The target was the CSD domain of human calcium-regulated heat-stable protein 1: VYKGVCKCFCRSKGHGFITPADGGPDIFLHISDVEGEYVPVEGDEVTYKMCSIPPKNEKLQAVEVVIT

The starting antibody Fv, with heavy (HC) and light (LC) chains each numbered sequentially, was: VH: QVQLVESGGGVVRPGRSLRLSCAASGFTFSDYDMNWVRQAPGKGLEWVAYITRRGTKKYYRDSVKGRFTISRDDSKNTLYLQMNSLRTEDTAVYYCARIEKTVGKGGLIRYGMDVWGLGTTVTVSS VL: DIVMTQSPLSLSVTPGEPASISCRSSQSVENSKGYNLLDWYLQKPGHSPQLLIYLADNRFSGVPDRFSGSGSGTEYTLKISRVEAEDVGVYYCMQNIQYPLTFGQGTKLEIK

Co-folded model of the target and the binder:
Amino acid sequence: VYKGVCKCFCRSKGHGFITPADGGPDIFLHISDVEGEYVPVEGDEVTYKMCSIPPKNEKLQAVEVVIT
Amino acid sequence: QVQLVESGGGVVRPGRSLRLSCAASGFTFSDYDMNWVRQAPGKGLEWVAYITRRGTKKYYRDSVKGRFTISRDDSKNTLYLQMNSLRTEDTAVYYCARIEKTVGKGGLIRYGMDVWGLGTTVTVSS
Amino acid sequence: DIVMTQSPLSLSVTPGEPASISCRSSQSVENSKGYNLLDWYLQKPGHSPQLLIYLADNRFSGVPDRFSGSGSGTEYTLKISRVEAEDVGVYYCMQNIQYPLTFGQGTKLEIK
Repeated sequence: VYKGVCKCFCRSKGHGFITPADGGPDIFLHISDVEGEYVPVEGDEVTYKMCSIPPKNEKLQAVEVVIT
Repeated sequence: QVQLVESGGGVVRPGRSLRLSCAASGFTFSDYDMNWVRQAPGKGLEWVAYITRRGTKKYYRDSVKGRFTISRDDSKNTLYLQMNSLRTEDTAVYYCARIEKTVGKGGLIRYGMDVWGLGTTVTVSS
Repeated sequence: DIVMTQSPLSLSVTPGEPASISCRSSQSVENSKGYNLLDWYLQKPGHSPQLLIYLADNRFSGVPDRFSGSGSGTEYTLKISRVEAEDVGVYYCMQNIQYPLTFGQGTKLEIK
């Protein structure tokens, strides 16, 4: 389980990015991978897991994203 | 053009297994969470199982937990339901359903099953 | 589990007349910010279900404006202002506030 802060979330497109707490590049998140009733907004603290992006599995995205 | 088509239903005895498939076309399957919903003959709708778009989270109704496994293969645009240890009460038409998620007022995640398959019939009898 | 109870279970309506279907939940399906996490589905004879109403009172795309939803907490209503022959089928409410997702037992609408 990783920690980070929501950098942005585009409501019309249903996706956004997380700034990892431990550094490194921003992590993509999709509305379908947000747990709970609401999407995060800029500045929300979140927890998440990492998942490979099919079909090539060369990149990672956030899954099981929880606003804390 | 958006379509879901189930297959793999049939007549089996209690204790046997079946694997249902749900073929998706006309949309980007990998963007959507999915449900299985069933309907016993002459009865109402009953939710069975859910899987997230990446497959990292799954939920099941209690009566099928440990016997059924929902899965997906995005490279084949196909959702699956592995049904083990079938019981007569599992007799139903099984539908797959796409879950539309959008952001509503106040950031609320709105969702509903906006596309349903045609259904495949599973009959479990002695 | 949240039990969803519909009434009536069967309804016979003269074309052009209104119809009303109620759905009661065993506990509130209203979230902490006042949103009602209650959907309505229609299953026409020989067809798969289709979404009609989400969030208790929002019509899904392409649904005629003669359909309307209302309610809060544990009590919800689907109304059809003027029933047409194409409205025949079984109507289901469903809560999506918590797993397991649960449906009402259905209300069969027929034309008199």

All structures and binding effects described here were predicted by computation, and none was measured.

The first step, LC Y35→F in CDR-L1, left predicted affinity about the same. The tyrosine had only grazed target Y38, whereas phenylalanine, lacking the hydroxyl, packed against it. Elsewhere, HC K101 gained packing and CDR-H2 lost some. The starting design remained the parent, the best design so far.

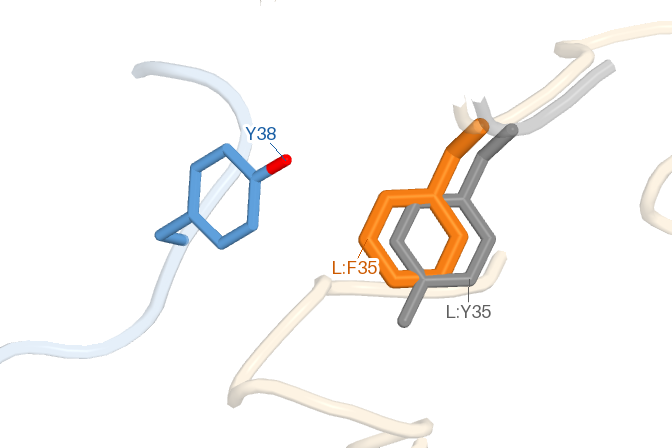
LC Y35→F is shown beside target Y38, with the old side chain gray, the new one orange and the target residue blue. Throughout, dashed lines are the polar contacts of just the one model drawn; the text goes by what most predictions agree on, which may be fewer bonds.

With HC T102→S/K105→E in CDR-H3 and LC Y35→F together, computed binding went down. In the parent, HC T102 and LC Y35 had merely brushed target I31 and Y38, respectively, and HC K105 had no lasting partner. The variant could not be placed reliably, and those sparse contacts did not explain the loss.

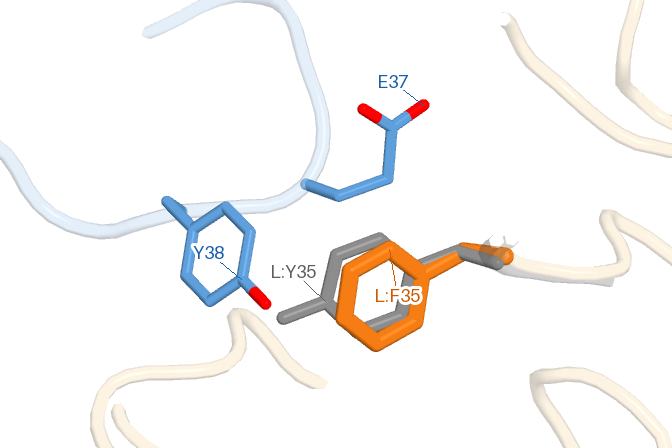
LC Y35→F is shown with target E37 and Y38, the parent overlaid on the new pose.

On its own, HC K105→E was predicted to improve binding, and it was carried forward. Neither side chain held a steady contact with the target, so direct interactions did not account for the benefit of this charge reversal.

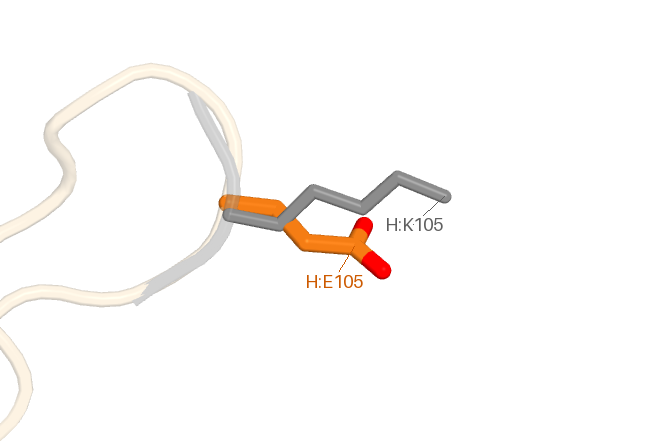
HC K105→E is shown with no target residue near enough to draw.

The swap LC N31→K was predicted to destabilize the complex severely. This CDR-L1 asparagine had hydrogen-bonded to target loop residues E37 and Y38, and with lysine no dependable pose emerged. Although lysine can pair with glutamate, the site probably suited the shorter reach and hydrogen-bonding geometry of an amide.

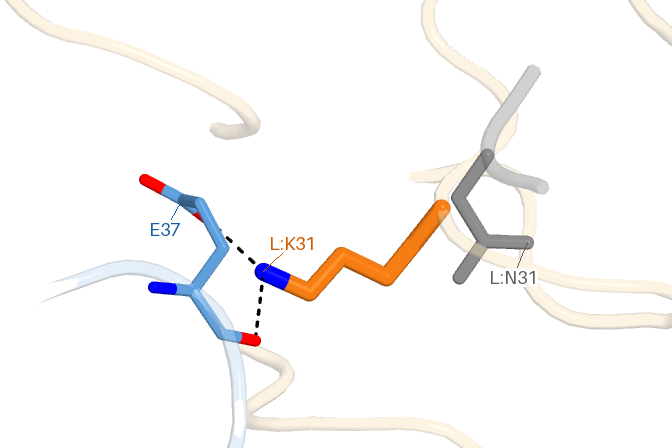
LC N31→K is shown with target E37, the parent overlaid on the new pose.

Predicted affinity was higher after HC T102→S/G104→F/G112→L, which became the parent. Serine skimmed target I31 as threonine had, phenylalanine lost the glycine's faint touch on target R11, and HC 112 still had no steady partner. Elsewhere, HC R53 traded its contacts with target H30 and Q61 for a hydrogen bond to S32, HC R54 gained a salt bridge to target D33, and HC K101 bonded to the backbone of target S32. Replacing flexible glycines may have steadied CDR-H3, but no single swap could be credited.

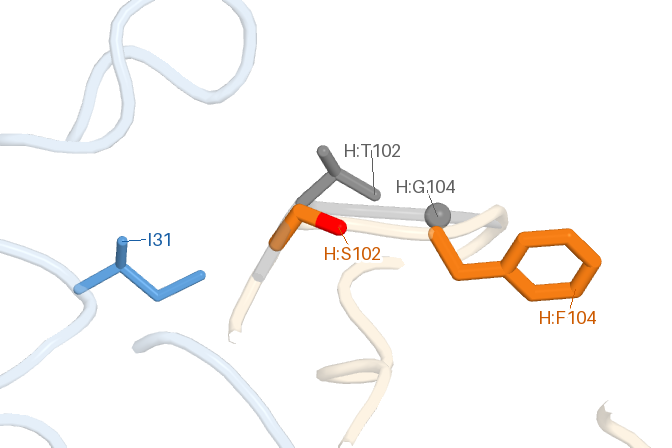
HC T102→S/G104→F is shown with target I31.

In CDR-H2, HC R53→M was disfavored by the calculation. Methionine still rested against target S32 but gave up the hydrogen bond to it and the salt bridge to D33. This helical patch of the target apparently rewarded arginine's charged tip as well as its length.

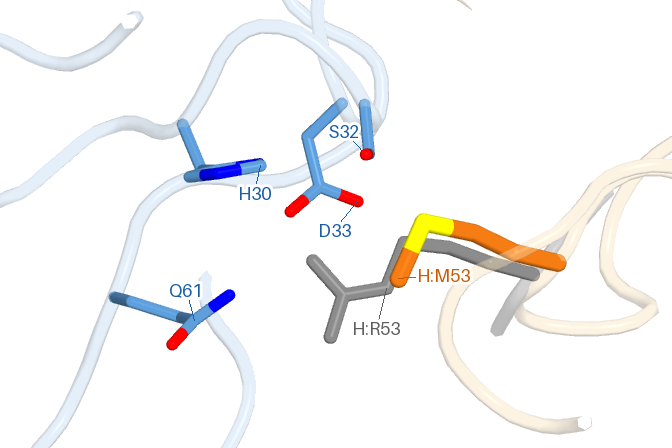
HC R53→M is shown with target H30, S32, D33 and Q61.

Shortening a CDR-H3 side chain with HC E100→D made little difference to computed binding. Neither acid engaged the target steadily. Other contacts were reshuffled, with HC R54 leaving target D33 for C51 and Q61, and the parent was retained.

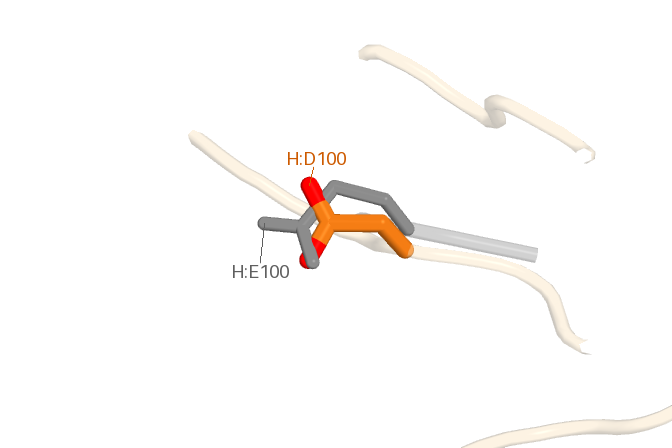
HC E100→D is shown with no target residue within drawing range.

The next step, HC R53→L/V103→E/L108→N, was predicted to impair binding greatly, and it yielded no trustworthy pose. Leucine could not reproduce the arginine's polar bonds to target S32 and D33. Polar groups also replaced the valine that had packed against target R11 and I31 and the leucine that had lain against target E37 and Y38. Any of these changes could have contributed.

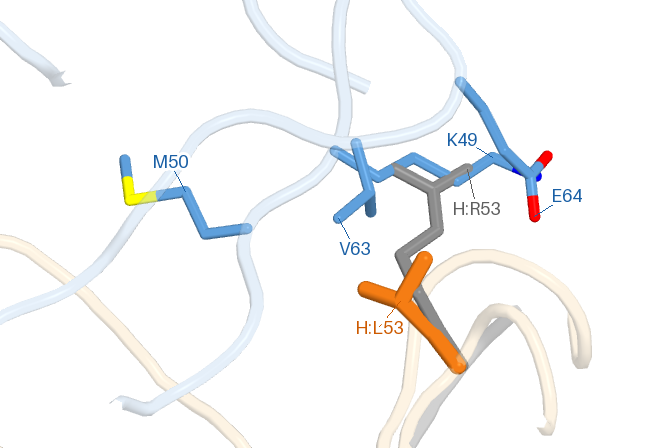
HC R53→L is shown with target K49, M50, V63 and E64, the parent overlaid on the new pose.

Tested alone, HC V103→E left predicted affinity essentially unchanged and was not kept. Glutamate formed a salt bridge with target R11 but lost the packing on I31, perhaps an even trade. This swap was therefore insufficient by itself to explain the preceding loss.

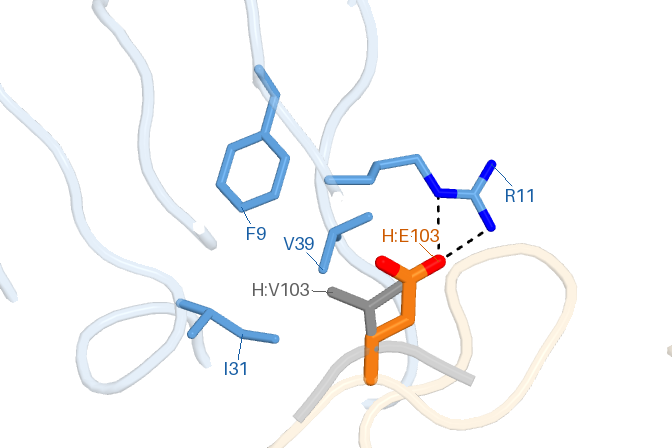
HC V103→E is shown with target F9, R11, I31 and V39.

Computed binding held level with HC V103→Y/G107→R/L108→I, so the parent stayed. Tyrosine hydrogen-bonded to target R11, while arginine preserved the glycine's backbone bond with target V39 and added packing and a salt bridge to D44. However, HC 103 no longer packed against target I31, HC 108 left target E37, and LC N31 lost its bond to target Y38. The gains and losses may have cancelled.

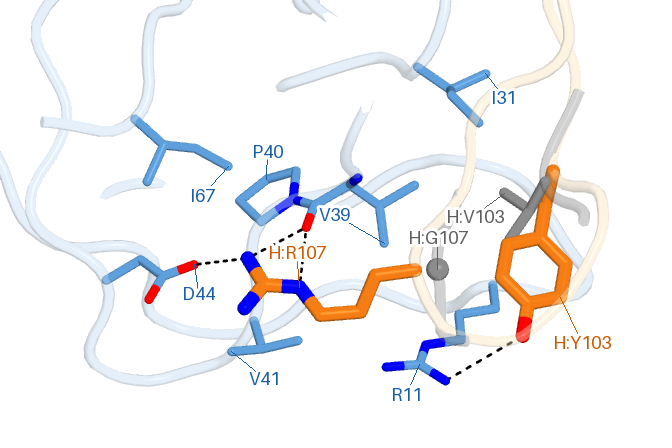
HC V103→Y/G107→R is shown with target residues including R11, I31, V39, V41 and D44.

HC K101→L gave lower predicted affinity. The CDR-H3 lysine had donated hydrogen bonds to the target backbone at S32 and V34, whereas leucine could only pack against I31 and S32. HC R53 also lost its polar bonds to target S32 and D33. Hydrophobic contact seemed a poor substitute for this network.

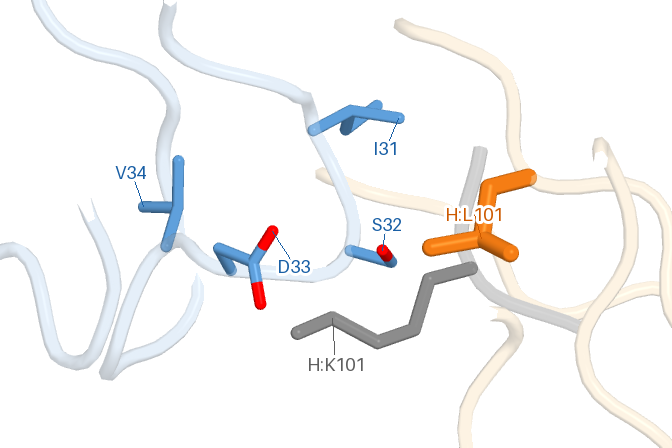
HC K101→L is shown with target I31, S32, D33 and V34.

The combination HC T56→R/K101→T/S102→V was predicted to destabilize the complex. At HC 56, a hydrogen bond to target E64 gave way to packing on V63 and a salt bridge with D33, while HC R53 and R54 lost their own bridges to that aspartate. Threonine at HC 101 lay against target I31 without the lysine's backbone bonds, and valine found no steady partner. Competition for target D33 and loss of the lysine were both plausible causes.

Between those two steps, HC V103→A had left computed binding about the same and was not retained. Alanine kept the packing against target R11 but no longer reached I31, suggesting that the valine's extra bulk was dispensable.

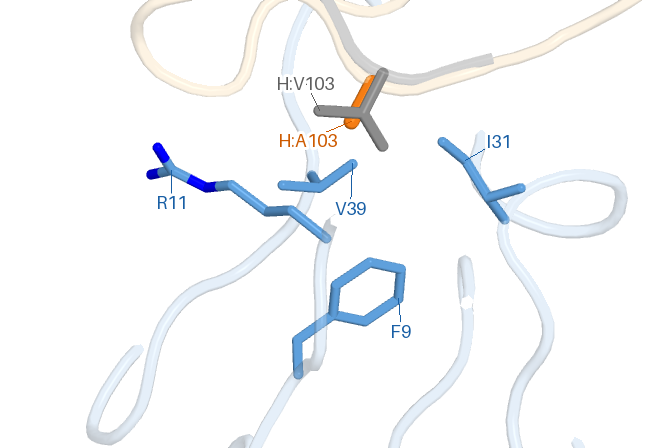
HC V103→A is shown with target F9, R11, I31 and V39.

HC T56→R/K101→T/S102→V, which followed that alanine swap, was thus made on the same parent, and with its lower predicted affinity it too was set aside.

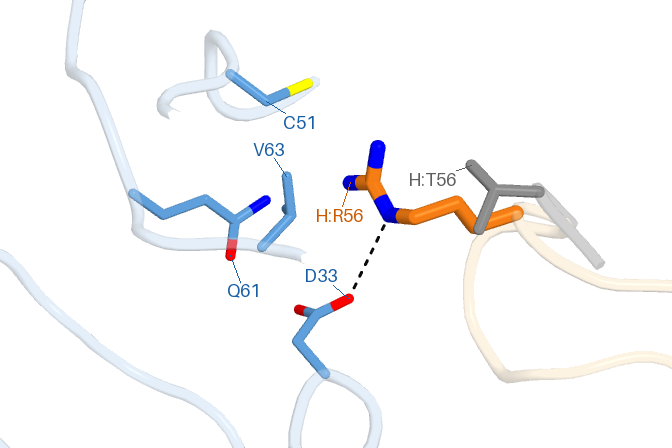
HC T56→R is shown with target D33, C51, Q61 and V63, the parent overlaid on the new pose.

When LC Y35→F was tried on the current parent, computed binding went up slightly, and the swap was kept. This time tyrosine had packed against target Y38 and phenylalanine only grazed it, the reverse of the first step. HC K57 gained a salt bridge to target E64, but the local contacts did not explain the small benefit.

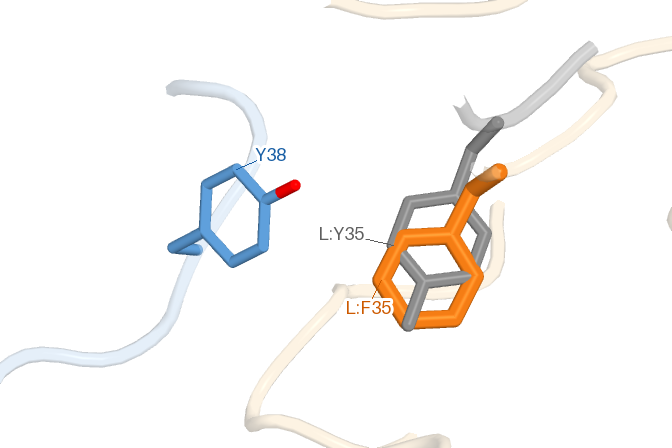
LC Y35→F is shown beside target Y38.

HC I109→K together with LC N31→S/K33→W was strongly disfavored by the calculation, and no reliable pose was found. The isoleucine had nestled among target I31, V34, E37, Y38 and V39, where burying a charge would probably be costly. LC N31 had hydrogen-bonded to target Y38 and LC K33 had leaned on it, so the loss could not be assigned to one swap.

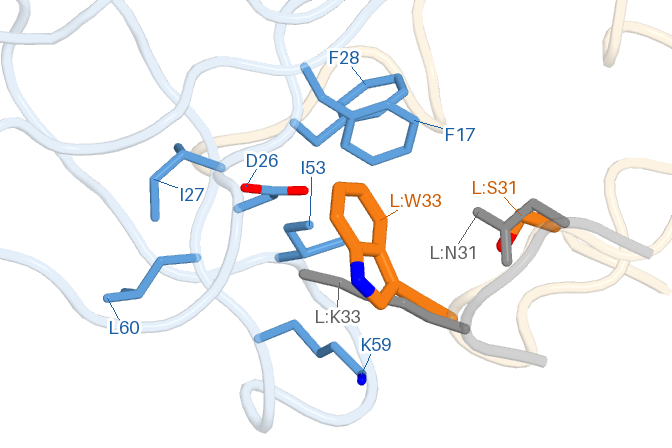
LC N31→S/K33→W is shown with target residues including F17, F28, I53 and L60, the parent overlaid on the new pose.

The best design carried HC T102→S/G104→F/K105→E/G112→L and LC Y35→F, and its predicted affinity was far higher than that of the starting design: VH: QVQLVESGGGVVRPGRSLRLSCAASGFTFSDYDMNWVRQAPGKGLEWVAYITRRGTKKYYRDSVKGRFTISRDDSKNTLYLQMNSLRTEDTAVYYCARIEKSVFEGGLIRYLMDVWGLGTTVTVSS VL: DIVMTQSPLSLSVTPGEPASISCRSSQSVENSKGFNLLDWYLQKPGHSPQLLIYLADNRFSGVPDRFSGSGSGTEYTLKISRVEAEDVGVYYCMQNIQYPLTFGQGTKLEIK

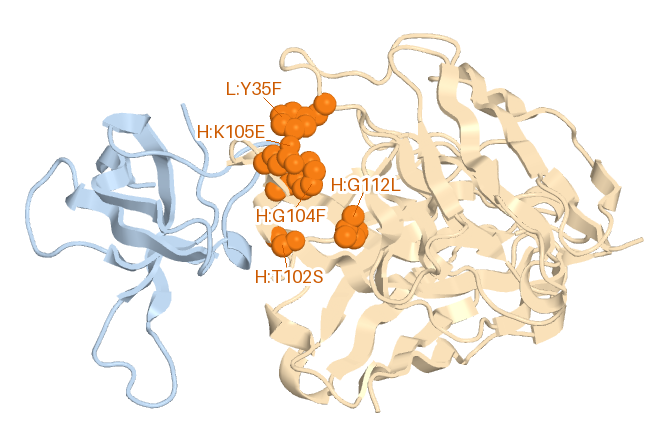
The final complex is shown with the target pale blue, the binder pale orange and the altered side chains as orange spheres.

Overall, the predictions favored positively charged hydrogen-bond donors at HC 53 and 101, facing target S32 to V34. In the confidently modelled final interface, HC R54 also paired with target D33, and HC K57 with target E35 and E64. The target loop from E37 to V39 was held by hydrophobic HC L108 and I109, backbone bonds from HC 107 and 109, the small amide of LC N31 and packing from LC K33, although only LC N31 among these was tested alone.

The calculation disfavored nonpolar replacements at HC 53 or 101, lysine at LC 31, and combinations that put polar or charged groups at HC 108 or 109. HC 103, beside target R11, tolerated varied side chains. The predicted gains came from swaps with little direct target contact and depended on context, since a set disfavored early on was present in full in the best design.